# Editing a minibinder against an ABC transporter domain

A phenylalanine projects from a β-strand of the target and meets both helices of the starting binder, while the binder's single strand pairs with target strands nearby. The target is an ABC transporter domain-containing protein from Chloroflexi bacterium RBG_13_50_10, and the binder has 64 residues.

Target sequence: MGLMERAKDQVRKFSGGMKRRLSIAMALVSDPQVLFLDEPTLGLDPQARRAIWEHIAGLKGKKTILLTTHYMEEADSLSDRIGIIDEGRVVALGTSQELKKNLFGMRNMVVSTESLTAEVIADLHNKYSRVAVTKGQLKISHKDLDFKEIVNHLHSRGVTVYSAALEQPTLEDVFIQITGKKLRD

Starting binder: MVAFFVLIFGDGSPPPFGRASPSQLRRMREALDILDRSDDDDGSPFKRAAKLVLRAWLEESERR

In silico complex, binder last:
């Protein structure tokens, strides 16, 4: 904890990550048994966020920590238990594995692509459980996803595929399942 | 607004699948008690949401 006295004169000149680490260090001065962190990595670049994660991980076994985040990788990486709040209500509770159990067999296929048309996108929505399109990227989520079938389909429709990868379900997928479940009901 | 509340236990043990240990339950109750006694931000959205999550979690854990 050598940051506090040296940093006082320089706080306004520090990067966001250094200010955030100083704030956490100052919260620890009282030696609390329970630490509350509200969005501890909000607005930080990836390197600064990683440094905060490492600092928090170093407190495991020493402090009980309740922290909030809207970054799913942060929640998944740091958690022993997770609660999800949507519109002021608790919509899910459990470990990461417990929350993901209803996604058994689900896979995400992330495709770097060009020349997607509205017609092709509509066909994908009709055939697959979830389709998301962002700039230059197509994400398809489906149970027991057939990688080769999707690539062949896109090729046959004139879509340029630069890369494609299979990914495991995420906490974001859990939230979408819960939200879509409400709409289906 | 969607938010994830992350609980990290200070006892060094990973939580058992689906169930909190007696020490983990004690830590959750301790966290809730600290939030209930805090006088500066009783109306804080963070404190209100944290209390809701901890109460729901304790209720679920005791039901199991």
């Amino acid at each position: 904890m050598g940051l506090m006295e040296r940093a006082k004169d320089q706080v306004r000149k520090f990067s966001g990550g250094m200010k955030r680490r100083l704030s956490i260090a100052m919260a620890l001065v009282s030696d609390p048994q329970v630490l509350f962190l509200d969005e501890p990595t909000l607005g930080l670049d990836p390197q600064a966020r990683r440094a905060i994660w490492e600092h928090i991980a170093g407190l495991k076994g020493k402090k009980t920590i309740l922290l909030t985040t809207h970054y799913m990788e942060e929640a998944d990486s740091l958690s022993d238990r997770i609660g999800i709040i949507d519109e002021g209500r608790v919509v899910a509770l459990g470990t990461s594995q417990e929350l993901k159990k209803n996604l058994f067999g689900m896979r995400n296929m992330v495709v770097s692509t060009e020349s997607l048309t509205a017609e092709v996108i509509a066909d994908l929505h009709n055939k697959y459980s979830r389709v998301a399109v962002t700039k230059g990227q197509l994400k398809i989520s489906h149970k027991d996803l057939d990688f080769k079938e999707i690539v062949n389909h896109l090729h046959s429709r004139g879509v340029t595929v630069y890369s494609a990868a299979l990914e495991q379900p995420t906490l974001e997928d859990v939230f979408i399942q819960i939200t879509g479940k409400k709409l289906r009901d | 607004m969607v938010a994830f509340f992350v609980l990290i236990f200070g006892d060094g043990s990973p939580p058992p699948f689906g169930r909190a240990s007696p020490s983990q339950l004690r830590r959750m109750r301790e966290a809730l008690d600290i939030l209930d006694r805090s006088d500066d931000d009783d109306g804080s959205p963070f404190k209100r949401a944290a209390k809701l999550v901890l109460r729901a979690w304790l209720e679920e854990s005791e039901r199991r």

Nothing here was measured: structures and effects on binding alike are computed. Each round makes its swaps in the parent sequence, the best design so far.

## Round 1: p.Phe5Gly + p.Trp57Asp

The pair p.Phe5Gly + p.Trp57Asp is a predicted loss and is discarded. In the parent sequence, Phe5 rests against target Leu66, Thr68 and Ile85, and Trp57 against target Arg81 and Ile82. Without these rings the binder cannot be placed reliably. Lost hydrophobic packing is a likely cause, though neither swap can be blamed individually.

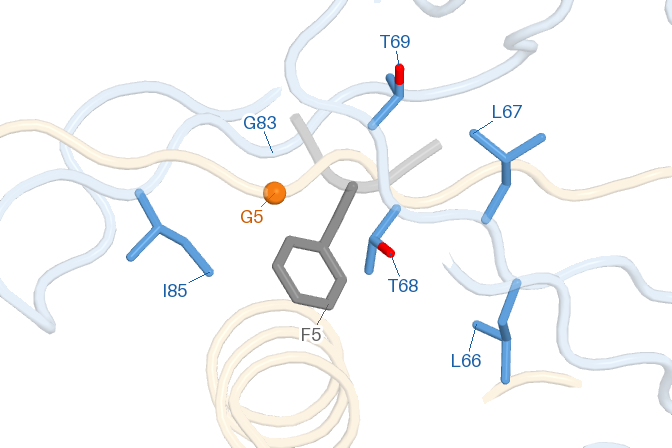
The p.Phe5Gly swap, old side chain in gray and new residue in orange, with target residues including Leu66, Thr68 and Ile85 in blue. Here and below, any dashes link polar atoms that lie close in one sampled model; the discussion ignores those that don't recur across predictions.

## Round 2: p.Arg27Glu

With p.Arg27Glu the modelled interface improves, and the swap is kept. Arg27, in the binder's first helix, lies against target Thr64. Glutamate preserves that contact and adds a hydrogen bond, as suits a carboxylate beside a hydroxyl. This may outweigh the hydrogen bonds lost at binder Gly10 and Arg19.

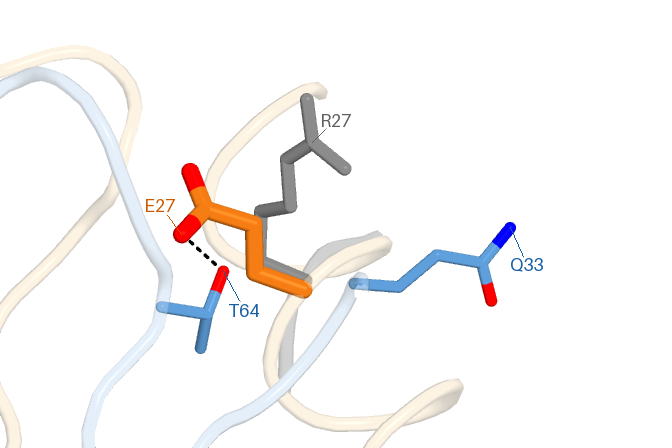
The p.Arg27Glu swap with target Gln33 and Thr64.

## Round 3: p.Gly10Ala + p.Pro45Glu

The variant p.Gly10Ala + p.Pro45Glu is superior by the score and becomes the parent sequence. In the loop after the binder's strand, Ala10 retains glycine's backbone hydrogen bond to target Lys63 and now also packs against it. Binder position 45, in the second helix, has no lasting target contact before or after. Either swap could be responsible.

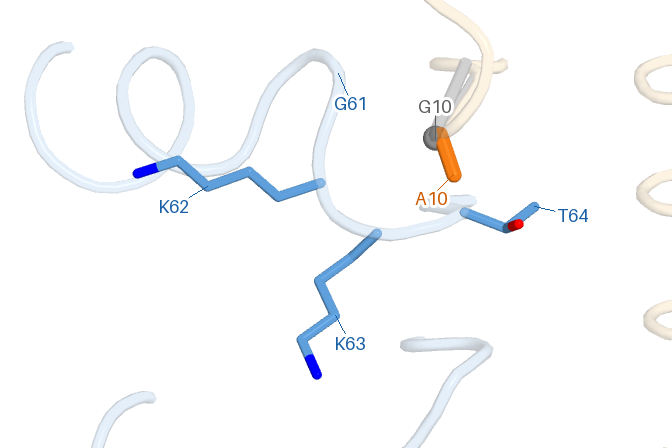
The p.Gly10Ala swap with target Gly61, Lys62, Lys63 and Thr64.

## Round 4: p.Lys47Arg

The predicted effect of p.Lys47Arg is neutral, so lysine stays. Both side chains are long and positive, and neither engages the target steadily from this spot on the binder's second helix.

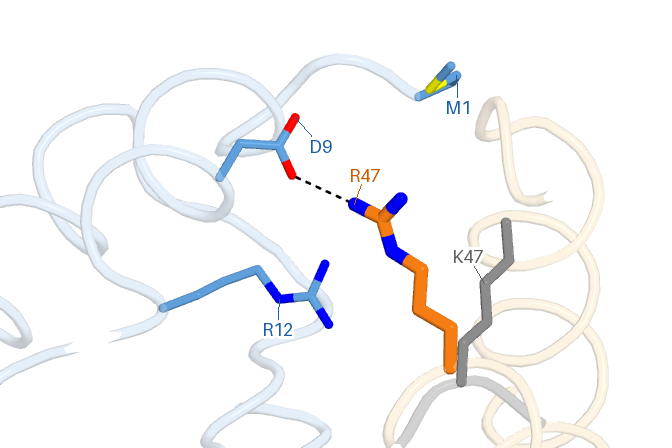
The p.Lys47Arg swap with target Met1, Asp9 and Arg12.

## Round 5: p.Phe46Leu + p.Ala49Ile

Under p.Phe46Leu + p.Ala49Ile the modelled interface deteriorates, and both are dropped. Phe46, on the binder's second helix, covers target Phe36, Asp38 and Thr68, whereas leucine only grazes the last two. Binder Ile49 fits more closely against target Ile85 than alanine does, but binder Ala31 and Ile34 lose contact with target Phe36. Poorer coverage of that ring plausibly explains the pair's result.

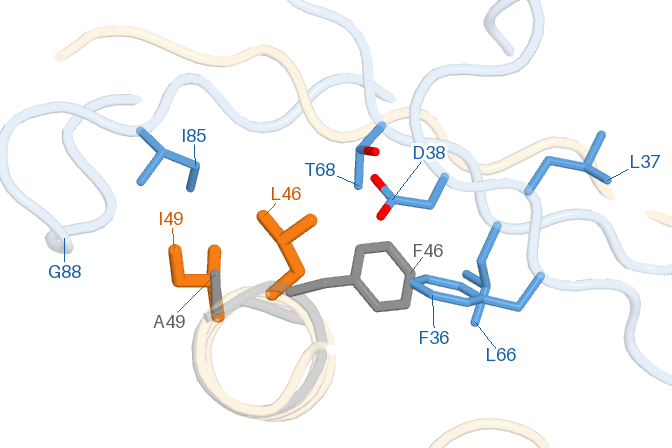
The p.Phe46Leu + p.Ala49Ile swaps with target Phe36, Asp38, Thr68 and Ile85.

## Round 6: p.Ala10Pro

The p.Ala10Pro variant is expected to be a weaker binder, and alanine stays. Proline touches more of the target, from Gly61 to Thr64, but its backbone hydrogen bond goes to Gly61 instead of Lys63, and binder Phe9 loses its own bond to target Gly61. Proline has no amide hydrogen to donate, which probably upsets the pairing here.

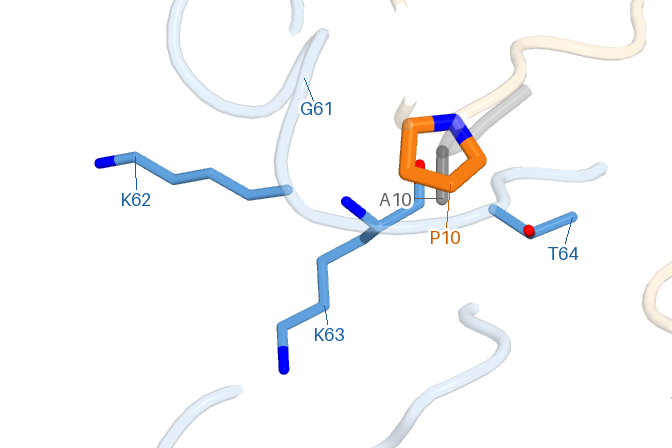
The p.Ala10Pro swap with the target segment from Gly61 to Thr64.

## Round 7: p.Phe46Arg

For p.Phe46Arg the predicted effect is negative, and the parent sequence stands. Arginine forms a salt bridge with target Asp38 but gives up the ring's contacts with target Phe36 and Thr68. Together with the leucine variant, this suggests that broad aromatic packing matters more here than a charge pair.

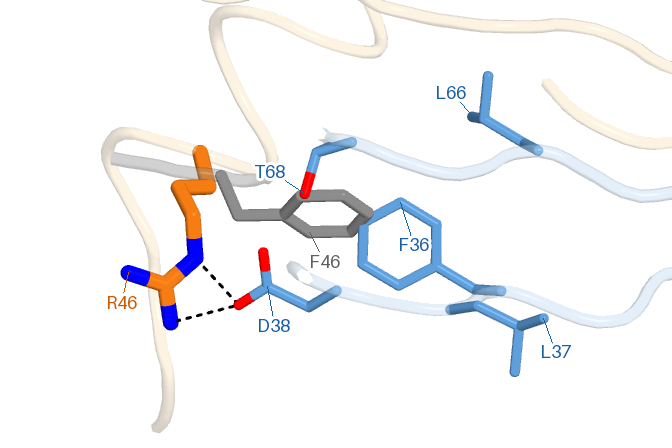
The p.Phe46Arg swap with target Phe36, Asp38 and Thr68.

## Round 8: p.Gly18Glu

By the score, p.Gly18Glu is about level with the parent sequence and is not adopted. The backbone of Gly18, in a binder loop, hydrogen-bonds to target Glu98, while glutamate merely brushes target Arg81 and Glu98. That bond appears to contribute little.

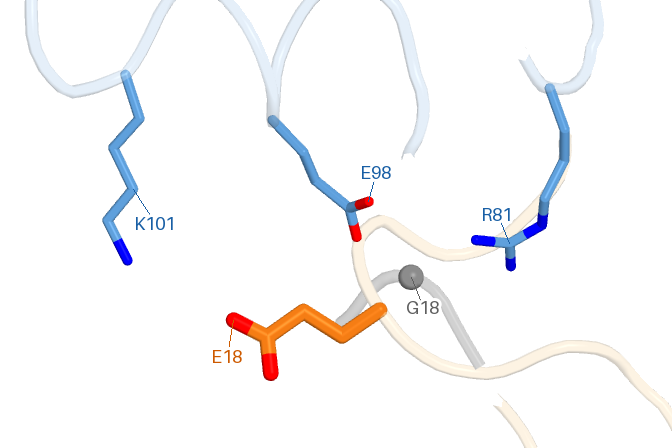
The p.Gly18Glu swap with target Arg81, Glu98 and Lys101.

## Round 9: p.Ala3Leu + p.Ala50Gln

The combination p.Ala3Leu + p.Ala50Gln is inferior by the score and is set aside. On the binder's strand, Leu3 keeps the backbone bond to target Ile85 and reaches target His70. On the second helix, where alanine hardly meets target Leu66, Gln50 packs against it and hydrogen-bonds to target Thr68. However, binder Ala31 and Phe46 both lose target Phe36, so the added bulk may displace the helices.

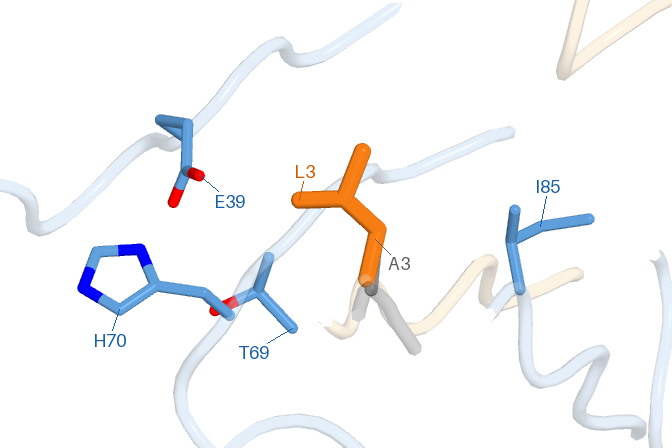
The p.Ala3Leu swap with target Glu39, Thr69, His70 and Ile85.

## Round 10: p.Val2Thr

The swap p.Val2Thr brings a predicted gain and is carried forward. Val2, at the start of the binder's strand, contacts target Asp86, Phe175 and Leu183. Threonine keeps the first two and hydrogen-bonds to target Asp86 and His70 and to the backbone of target Glu87. A similar branched shape bearing a hydroxyl seems to suit this partly polar site.

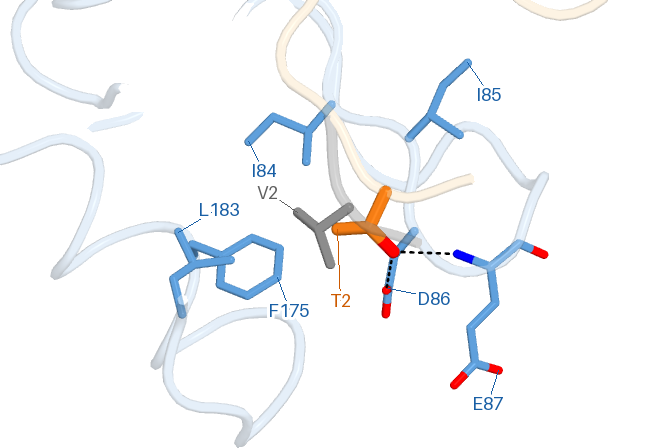
The p.Val2Thr swap with target Asp86, Glu87, Phe175 and Leu183.

## Round 11: p.Phe4Val + p.Ser61Ala

With p.Phe4Val + p.Ser61Ala the design is expected to be a stronger binder, and both enter the parent sequence. On the binder's strand, Phe4 contacts target Met72, Ala75, Ile84 and Leu171; valine contacts target Met72 and Phe175 and keeps the backbone bond to target Thr69. Binder position 61, in the second helix, makes no stable contact either way. Valine favors strands and alanine favors helices, which may help, but the contacts alone do not explain the result.

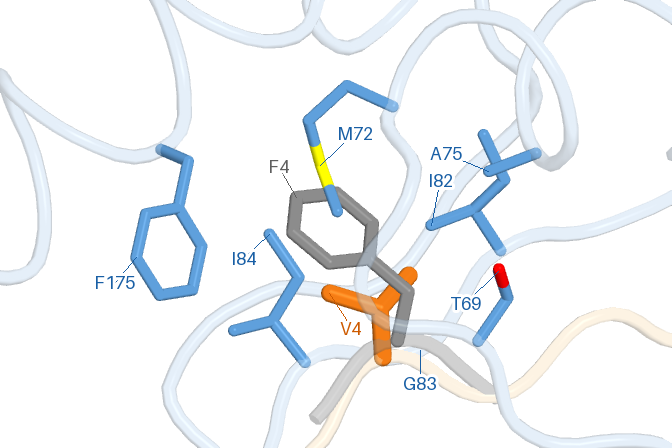
The p.Phe4Val swap with target Thr69, Met72, Ala75, Ile84 and Phe175.

## Round 12: p.Lys47Val

The swap p.Lys47Val yields neither a predicted gain nor a loss and is not kept. Like lysine and arginine, valine finds no steady partner on the target from this helical position.

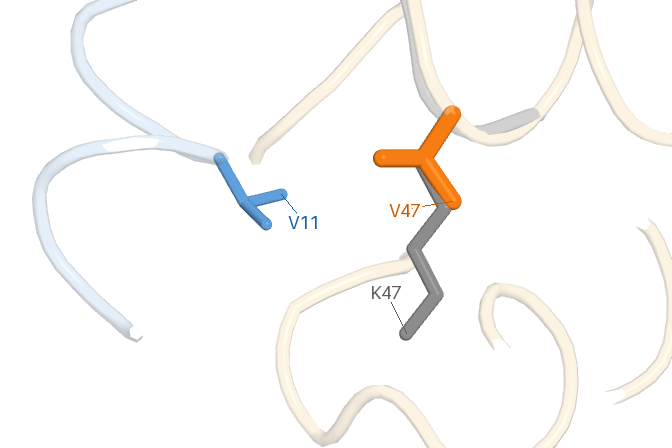
The p.Lys47Val swap with target Val11.

## Round 13: p.Thr2Arg + p.Leu7Val

Together, p.Thr2Arg + p.Leu7Val give a predicted loss, leaving the parent sequence in place. Binder Arg2 forms a salt bridge with target Asp86, but loses threonine's bond to target Glu87 and sits near the positive target Lys181. Further along the strand, binder Val7 reproduces leucine's contacts with target Asp80 and Arg81. Charge repulsion may contribute, as may the lost salt bridge between binder Arg64 and target Glu98, but the swaps' effects cannot be separated.

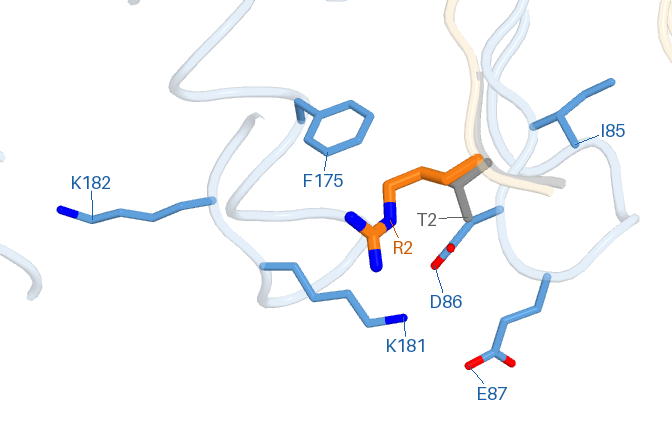
The p.Thr2Arg swap with target Asp86, Glu87, Phe175 and Lys181.

## Round 14: p.Gly43Asn

After p.Gly43Asn the modelled interface fares about the same, and glycine stays. This binder loop position has no persistent contact with the target as either residue.

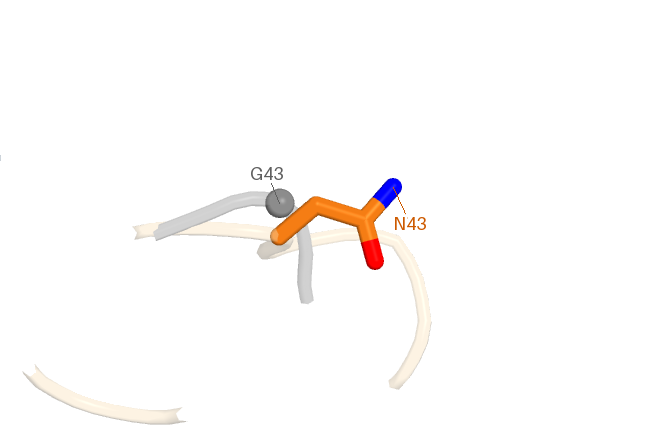
The p.Gly43Asn swap, with the old binder overlaid on the new pose and no target residue near enough to draw.

## Round 15: p.Ala3Arg + p.Phe17Asp

The pair p.Ala3Arg + p.Phe17Asp roughly ties by the score and is not retained. Binder Arg3 keeps alanine's backbone bond and adds a salt bridge to target Asp38, but binder Met1 and Thr2 lose hydrogen bonds to target Gly88 and Glu87, respectively. These changes may cancel. Binder loop position 17 has no steady contact in either form.

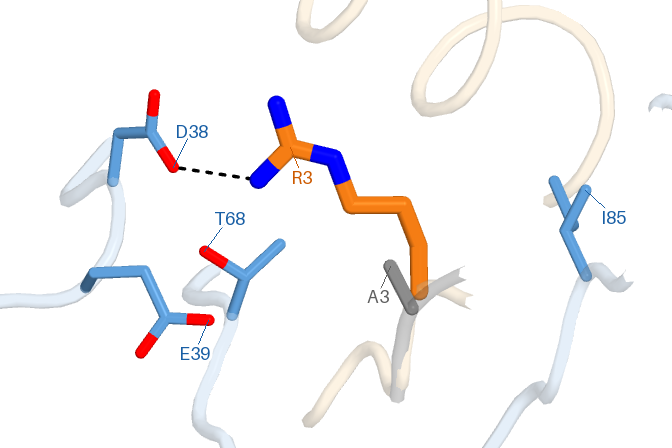
The p.Ala3Arg swap with target Asp38, Glu39, Thr68 and Ile85.

## Round 16: p.Ala3Arg + p.Glu30Ala

For p.Ala3Arg + p.Glu30Ala the predicted effect is negligible, and neither is kept. Binder Arg3 again pairs with target Asp38, and the same terminal hydrogen bonds disappear, along with that between binder Ala10 and target Lys63. Position 30, in the binder's first helix, only skims the target near Val34 with either side chain. The salt bridge again seems to be offset.

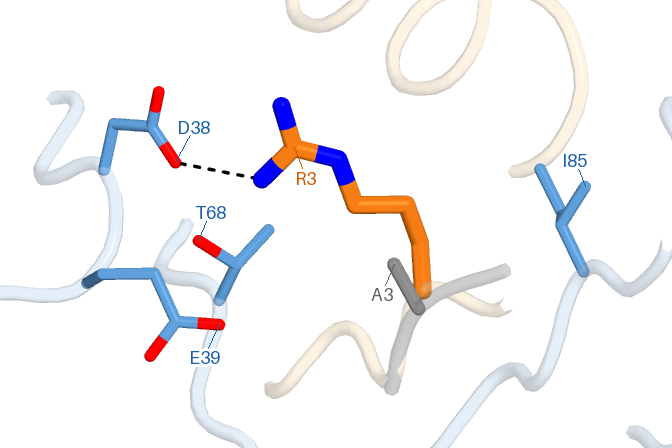
The p.Ala3Arg swap beside target Asp38, Glu39, Thr68 and Ile85.

## The resulting design

The best design is that of round 11, carrying p.Val2Thr + p.Phe4Val + p.Gly10Ala + p.Arg27Glu + p.Pro45Glu + p.Ser61Ala. It is far superior to the start by the score, and its interface is predicted with confidence.

Final binder: MTAVFVLIFADGSPPPFGRASPSQLREMREALDILDRSDDDDGSEFKRAAKLVLRAWLEEAERR

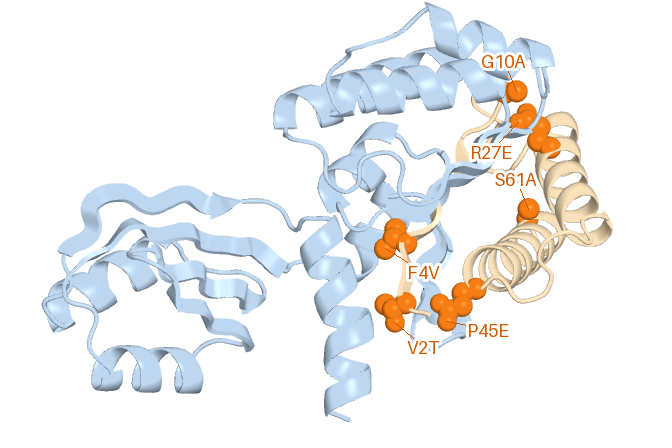
The whole final complex, target in pale blue and binder in pale orange, with side chains that differ from the start as orange spheres.

## What this target wants from a binder

The predictions favor a binder whose residues 1 to 10 pair with the target's backbone, with hydrophobic side chains at positions 4 to 9. Threonine suits position 2, beside target Asp86, and glutamate suits position 27, beside target Thr64. Valine at 4 and alanine at 10 are also favored, although each arrives with a second swap.

The favored helices cover the target's sheet with nonpolar groups: binder Ala31, Ile34, Leu35 and Phe46 surround target Phe36, while binder Phe5, Leu54 and Trp57 meet target Leu66. Binder positions 18, 43 and 47 tolerate the swaps tried.

The predictions disfavor removing the rings at binder positions 5 and 57 together, replacing the ring at 46, placing proline at 10, enlarging 3 and 50 together, and combining arginine at 2 with valine at 7. Salt bridges to target Asp38 or Asp86 bring no predicted gain in variants that also give up packing or hydrogen bonds.